# An antibody Fv against an AsnC/Lrp ligand-binding domain

The starting design is an antibody Fv that sits across helices and strands of its target, a bacterial transcription regulator AsnC/Lrp ligand binding domain-containing protein. The structures and effects described here are a model's predictions, plausible but untested by experiment.

Target sequence: MIGLILLRLEAGKEEAVLAKIKDIKGVNKVQAVFGRWDLVATVEAQDLNALTSLVIKNIRAIDGVSATETLVSTAL

Starting design: VH: QVQLVQSGAEVKKPGASVKVSCKAFGYTFTNYHIHWVRQAPGQGLEWVGWIYPEKDTTKYAQKFQGRVTMTRDTSISTAYMELSRLRSDDTAVYYCARANDYDFYEYLDVWGQGTMVTVSS VL: DIQMTQSPSSVSASVGDRVTIACRASQDINDYLNWYQQRPGKAPQLLIYAADTLQSGVPSRFSGSGSGTDFTLTINSLQPEDFATYYCQQDLTIRLTFGGGTKLEIK

Binder residues carry H: for the heavy chain or L: for the light chain, and target residues have no prefix. Numbering is sequential along each chain.

The heavy chain covers the helical part of the site. H:Phe104 nestles among Leu48, Leu51, Thr52, Val55, Thr70 and Val72, while H:Asn31, H:Tyr52 and H:Asp101 surround Lys57. The light chain's third loop forms backbone hydrogen bonds with Arg60, Ser66 and Thr68, and its first loop reaches Arg8, Arg36 and Glu69. Each variant is made from the template, the best design so far.

1. Could you tell me whether mutating H:tyrosine 105 to glutamate and L:tyrosine 32 to phenylalanine improves affinity? No, predicted affinity drops sharply. In the template, H:Tyr105 grazes Ile56, while L:Tyr32 lies against Glu69 and hydrogen-bonds to the Thr70 backbone. Phenylalanine lacks the hydroxyl for that bond, and glutamate brings charge near a nonpolar residue. Either could matter, but the variant cannot be placed reliably on the target.

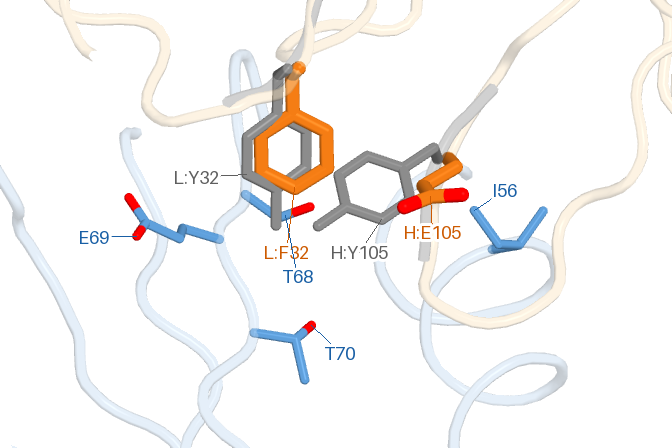
L:Tyr32 to phenylalanine and H:Tyr105 to glutamate, overlaid on the template's pose near Ile56, Glu69 and Thr70, with old side chains gray, new ones orange and target residues blue. In every panel, a dashed line is a polar contact in that particular model; the description keeps to bonds found in a majority of the models.

2. How would H:phenylalanine 104 to leucine and L:isoleucine 94 to tyrosine change the interaction? They are predicted to weaken it greatly. H:Phe104 occupies the largely nonpolar patch around Leu48, and L:Ile94 fits against Arg60, Val65 and Ser66. Leucine keeps the nonpolar character of the first, while tyrosine may crowd the site of the second. With no dependable bound structure, this pair alone cannot separate the effects.

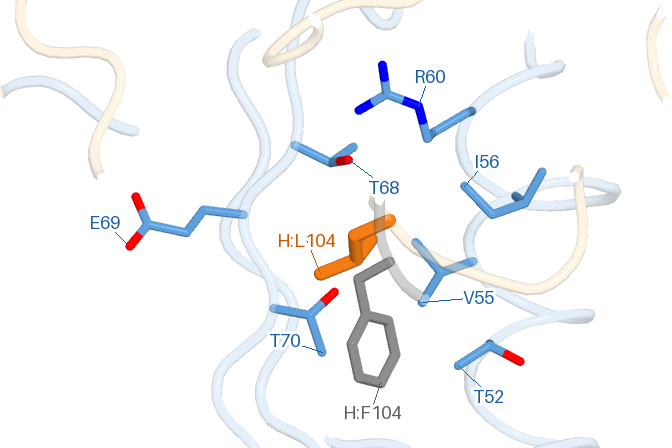
H:Phe104 to leucine, overlaid on the template's pose near Thr52, Val55, Ile56 and Thr70.

3. In terms of binding, is L:threonine 93 to aspartate an improvement or a regression over the template? A large predicted regression. The backbone hydrogen bond to Arg60 survives, but contact with Ala67 goes. Farther off, H:Lys59 loses its salt bridge with Glu10, and H:Asp101 no longer rests against Lys57. A carboxylate is costly to strip of water, and this one gains no salt bridge in return, which may explain the drop.

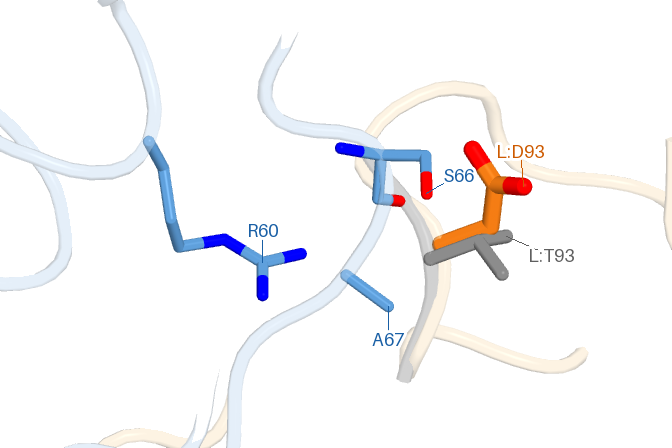
L:Thr93 to aspartate, with Arg60, Ser66 and Ala67.

4. H:histidine 33 to isoleucine with L:glutamine 27 to aspartate would impair recognition of the target: true? Not true; predicted recognition improves, and this variant becomes the template. L:Gln27 offers Arg8 a hydrogen bond, whereas L:Asp27 forms salt bridges with Arg8 and Arg36, and L:Asp28 gives up its own bridge to Arg36. H:Ile33 touches Ile56 more lightly than histidine does, and H:Glu106 gains a salt bridge with Arg60. An acid between the arginines is a plausible source of the gain, though neither mutation is tested alone.

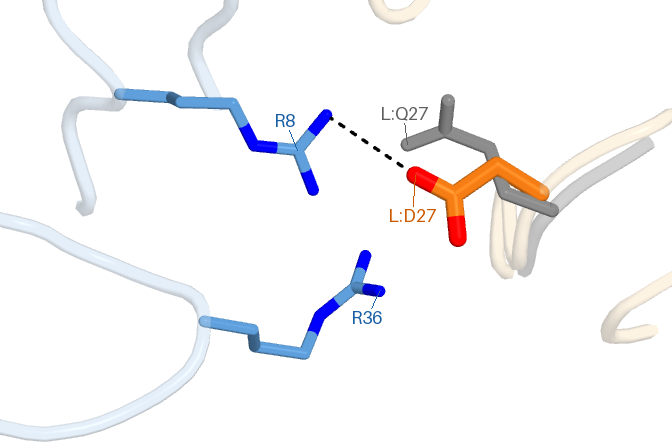
L:Gln27 to aspartate, with Arg8 and Arg36.

5. Does the variant with H:tyrosine 52 to phenylalanine and H:aspartate 101 to glutamate bind more tightly than the template? No, it is expected to bind about as tightly, so the template stays. The ring still leans on Lys57 without its hydroxyl, and the longer acid keeps the salt bridge while also lying against that lysine. L:Arg95 loses a salt bridge with Glu10, but the preserved chemistry around Lys57 fits the steady result.

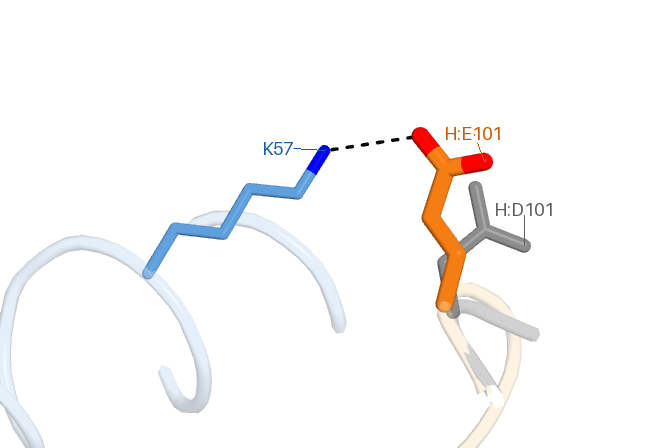
H:Asp101 to glutamate, with Lys57.

6. Briefly, what do H:tryptophan 50 to isoleucine and L:aspartate 27 to tyrosine do to binding? They impair it, in the model. The smaller H:Ile50 loses tryptophan's contact with Ala61. L:Tyr27 hydrogen-bonds to Arg8 and lies along Arg36, but cannot pair with their charges. H:Tyr52 also shifts from Lys57 to Ala61, and H:Lys59 trades its Glu10 salt bridge for hydrogen bonds to the Arg60 and Ile62 backbone. Lost bulk and lost charge may both contribute.

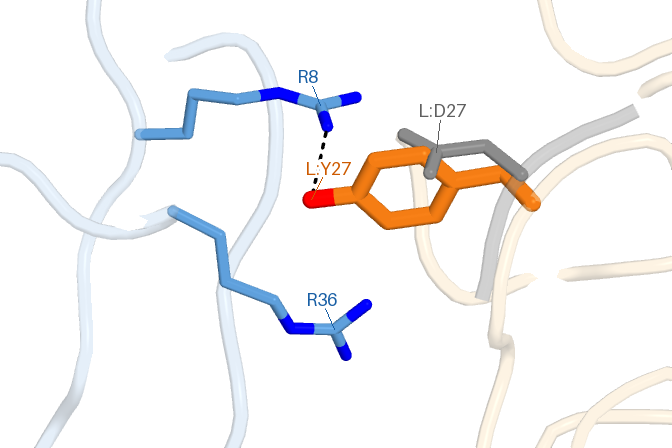
L:Asp27 to tyrosine, with Arg8 and Arg36.

7. Would you tell me whether H:tyrosine 52 to arginine and H:phenylalanine 104 to glutamate improve affinity? No, computed affinity falls steeply. The mutations replace the ring beside Lys57 with a like charge, and the ring among Leu48, Leu51 and Val72 with an acid. Repulsion and burial of charge are both reasonable suspects, but no trustworthy bound arrangement emerges to show new contacts.

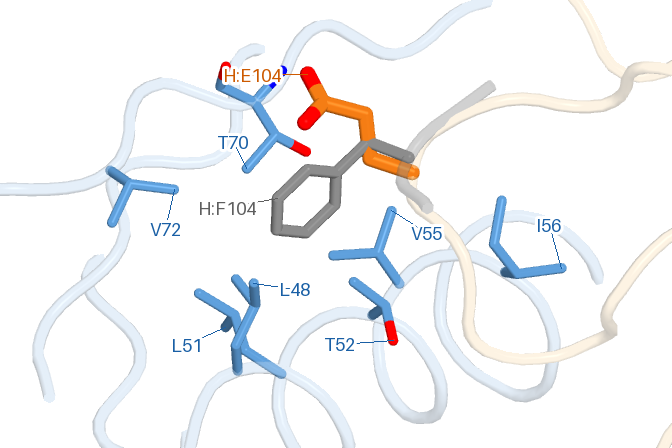
H:Phe104 to glutamate, overlaid on the template's pose near Leu48, Leu51, Thr52, Val55, Thr70 and Val72.

8. How would H:tryptophan 50 to isoleucine and L:aspartate 28 to threonine change the interaction? They are expected to weaken it. L:Thr28 keeps the backbone hydrogen bond to Arg36 and settles against it, although L:Asp27 loses its bridge to Arg8. H:Ile50 again lets go of Ala61, and H:Lys59 again leaves Glu10. The pattern shared with variant 6 suggests that the large tryptophan ring matters, without isolating it.

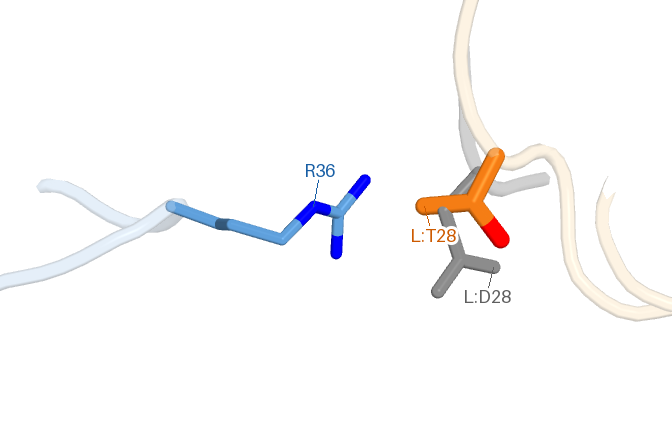
L:Asp28 to threonine, with Arg36.

9. For binding, is H:asparagine 31 to lysine with H:phenylalanine 104 to glutamate an improvement or a regression? A large regression, as modelled. H:Lys31 keeps the hydrogen bond to Lys57, which comes from the binder's backbone. H:Glu104 retains only Thr70 from the broad patch that phenylalanine covers. Together with variant 7, this points to a poor match between an acid and that greasy surface.

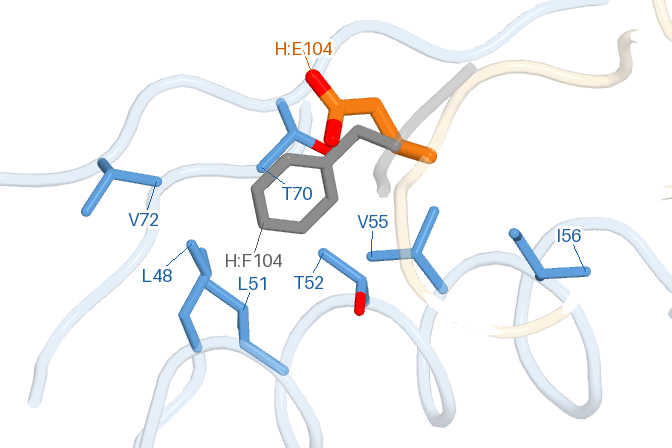
H:Phe104 to glutamate, with Leu48, Leu51, Thr52, Val55, Thr70 and Val72.

10. L:threonine 93 to alanine would impair recognition of the target: true? Not true; recognition is predicted to improve, and L:Ala93 joins the template. The backbone hydrogen bond to Arg60 remains, contact with Ala67 goes, and nothing new appears, so the contacts do not explain the gain. Since alanine also gives up Ala67, the trouble in variant 3 more likely lies with aspartate itself.

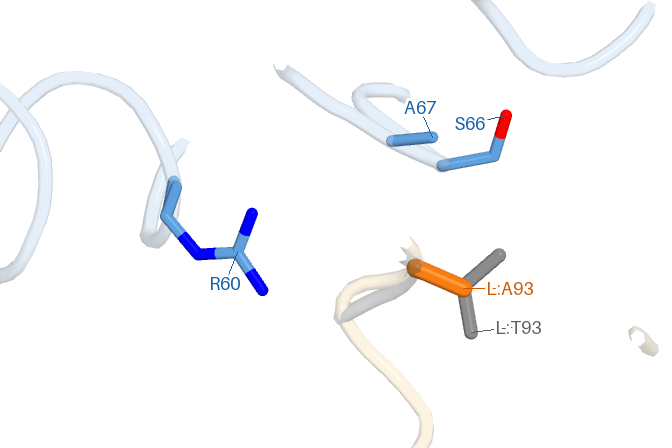
L:Thr93 to alanine, with Arg60, Ser66 and Ala67.

11. Does the variant with H:tyrosine 52 to aspartate and L:alanine 93 to aspartate bind more tightly than the template? No, less tightly, by prediction. H:Asp52 stays against Lys57 and adds a salt bridge, and H:Glu54 pairs with that lysine too. However, L:Asp93 loses the backbone hydrogen bond to Arg60 and only brushes the target, while the bonds from L:Leu92 to Thr68 and L:Tyr32 to Thr70 disappear. The light chain's losses seem to outweigh the new charge pairs.

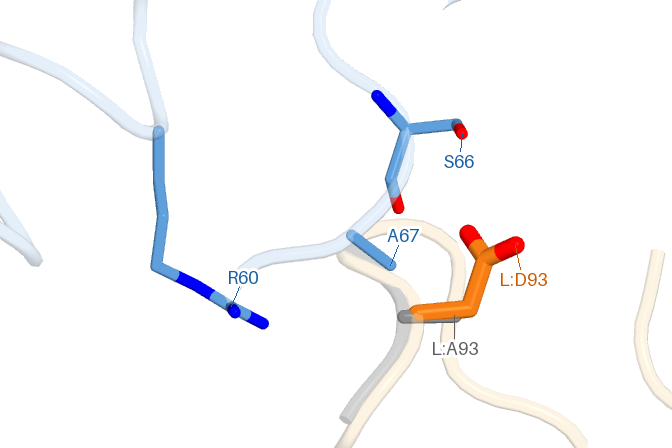
L:Ala93 to aspartate, with Arg60, Ser66 and Ala67.

12. In short, what do H:tyrosine 52 to aspartate and L:isoleucine 94 to valine do to binding? They improve it in the model, and both enter the template. L:Val94 preserves isoleucine's contacts with Arg60, Val65 and Ser66, including the backbone pairing. Where tyrosine simply rests on Lys57, H:Asp52 adds a salt bridge, again joined by H:Glu54. H:Thr30 takes over the backbone hydrogen bond to Lys57 from H:Asn31, and H:Glu106 meets Ile56. The acidic cluster probably helps, though valine may contribute too.

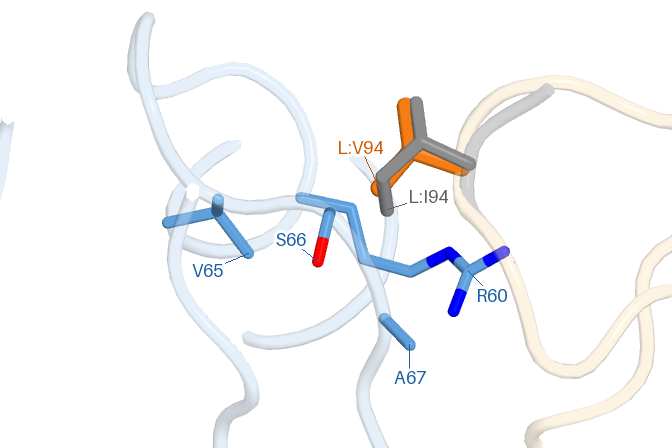
L:Ile94 to valine, with Arg60, Val65, Ser66 and Ala67.

13. May I ask whether H:lysine 55 to aspartate improves affinity? No, predicted affinity drops. H:Lys55 lies against Lys57 despite their like charges, while the shorter aspartate finds no lasting contact. The hydrogen bonds from H:Thr30 to Lys57 and L:Tyr32 to Thr70 also go. With H:Asp52 and H:Glu54 already nearby, another acid may be worth less than lysine's long side chain.

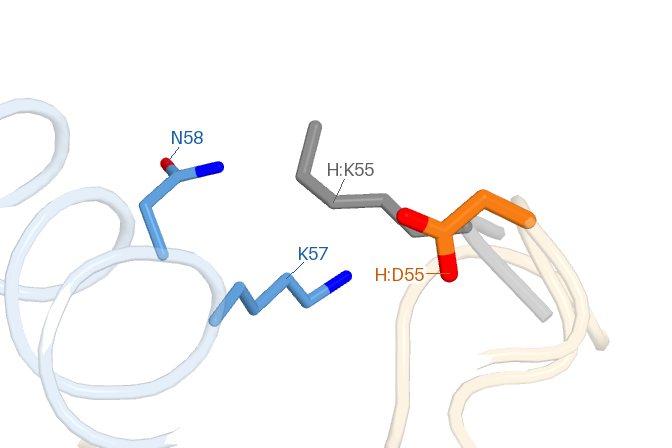
H:Lys55 to aspartate, with Lys57 and Asn58.

14. How would H:phenylalanine 104 to leucine, on its own, change the interaction? It is predicted to make little difference, so the template keeps phenylalanine. Leucine holds on to Leu48, Thr52 and Thr70, exchanges Val72 for Leu51, and adds a backbone hydrogen bond to Thr52. The patch appears to need nonpolar bulk, aromatic or not. That casts suspicion on L:Tyr94 in variant 2, although the template there is different.

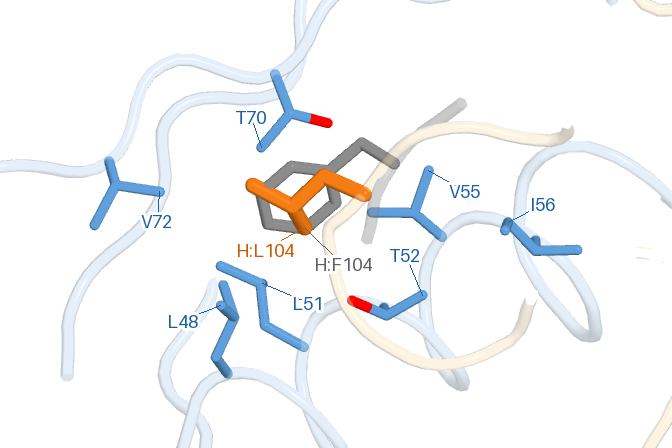
H:Phe104 to leucine, with Leu48, Leu51, Thr52, Thr70 and Val72.

15. In terms of binding, is L:aspartate 27 to glutamine with L:alanine 93 to aspartate an improvement or a regression? A predicted regression. L:Gln27 replaces the salt bridges to Arg8 and Arg36 with a hydrogen bond to Arg8, and L:Asp28 resumes its pairing with Arg36. L:Asp93 keeps the backbone bond to Arg60, but L:Leu92 parts from Trp37 and L:Tyr32 loses its bond to Thr70. Both mutations may cost something, consistent with variants 3 and 4.

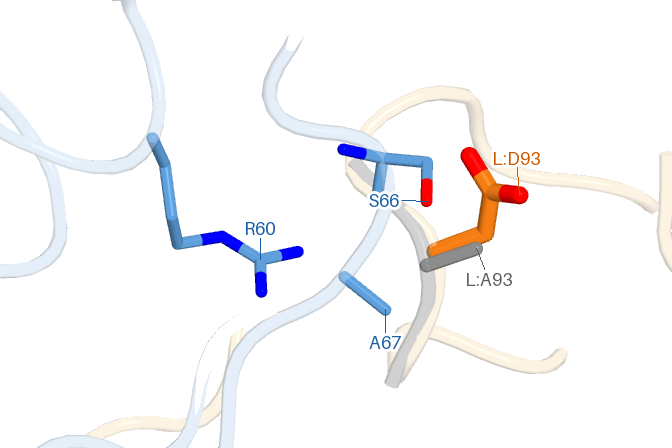
L:Ala93 to aspartate, with Arg60, Ser66 and Ala67.

16. H:isoleucine 33 to aspartate with H:aspartate 101 to glutamate would impair recognition of the target: true? True, modelled recognition is severely impaired. H:Asp33 abandons isoleucine's contact with Ile56 for a salt bridge with Lys57, which loses its bonds to H:Thr30 and H:Glu54. H:Glu101 presses on Thr52 and Ile56, where aspartate only skims Asn49 and Thr52. Since variant 5 tolerates H:Glu101, the likelier cause is H:Asp33 disturbing the Lys57 network, though the surroundings differ here.

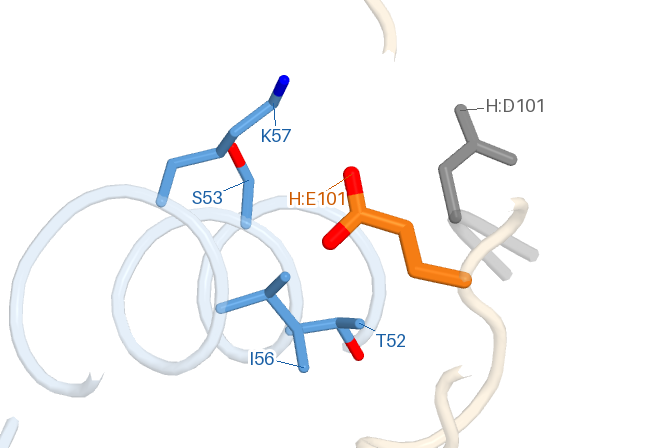
H:Asp101 to glutamate, with Thr52, Ser53, Ile56 and Lys57.

The best design overall is variant 12, which is predicted to bind far better than the start, with a confidently modelled interface. It carries H:histidine 33 to isoleucine, H:tyrosine 52 to aspartate, L:glutamine 27 to aspartate, L:threonine 93 to alanine and L:isoleucine 94 to valine.

Final design: VH: QVQLVQSGAEVKKPGASVKVSCKAFGYTFTNYIIHWVRQAPGQGLEWVGWIDPEKDTTKYAQKFQGRVTMTRDTSISTAYMELSRLRSDDTAVYYCARANDYDFYEYLDVWGQGTMVTVSS VL: DIQMTQSPSSVSASVGDRVTIACRASDDINDYLNWYQQRPGKAPQLLIYAADTLQSGVPSRFSGSGSGTDFTLTINSLQPEDFATYYCQQDLAVRLTFGGGTKLEIK

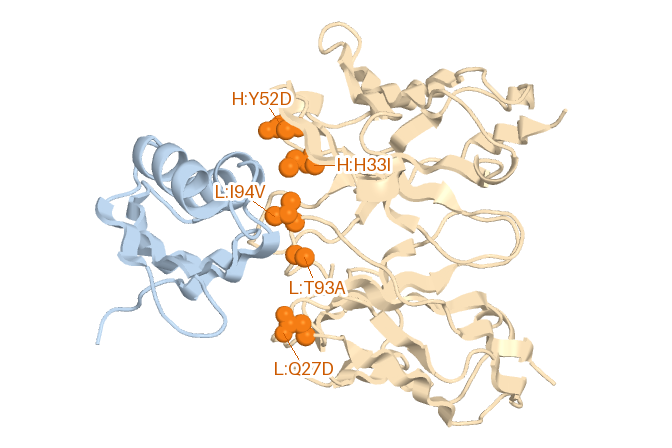
The whole final complex, with the target pale blue, the binder pale orange and side chains that differ from the start as orange spheres.

Against this target, the predictions favor well-placed acids facing its basic residues: L:Asp27 between Arg8 and Arg36, and H:Asp52 with H:Glu54 at Lys57. They also favor nonpolar cover for the helices, with phenylalanine or leucine at H:104 on the Leu48 patch, H:Trp50 on Ala61 and an uncharged residue such as H:Ile33 on Ile56. Along the strand from Ser66 to Thr70 and at Arg60, hydrogen bonds involving backbone carry much of the interface. There the favored arrangement keeps L:Tyr32 and L:Leu92, with a small alanine at L:93 and a compact branched side chain at L:94.

The predictions argue against aspartate at L:93 or H:55, even though a basic target residue lies near each. On the weaker evidence of paired mutations, they also disfavor acids at H:104 or H:33, a neutral residue at L:27, isoleucine in place of H:Trp50 and a bulky ring at L:94.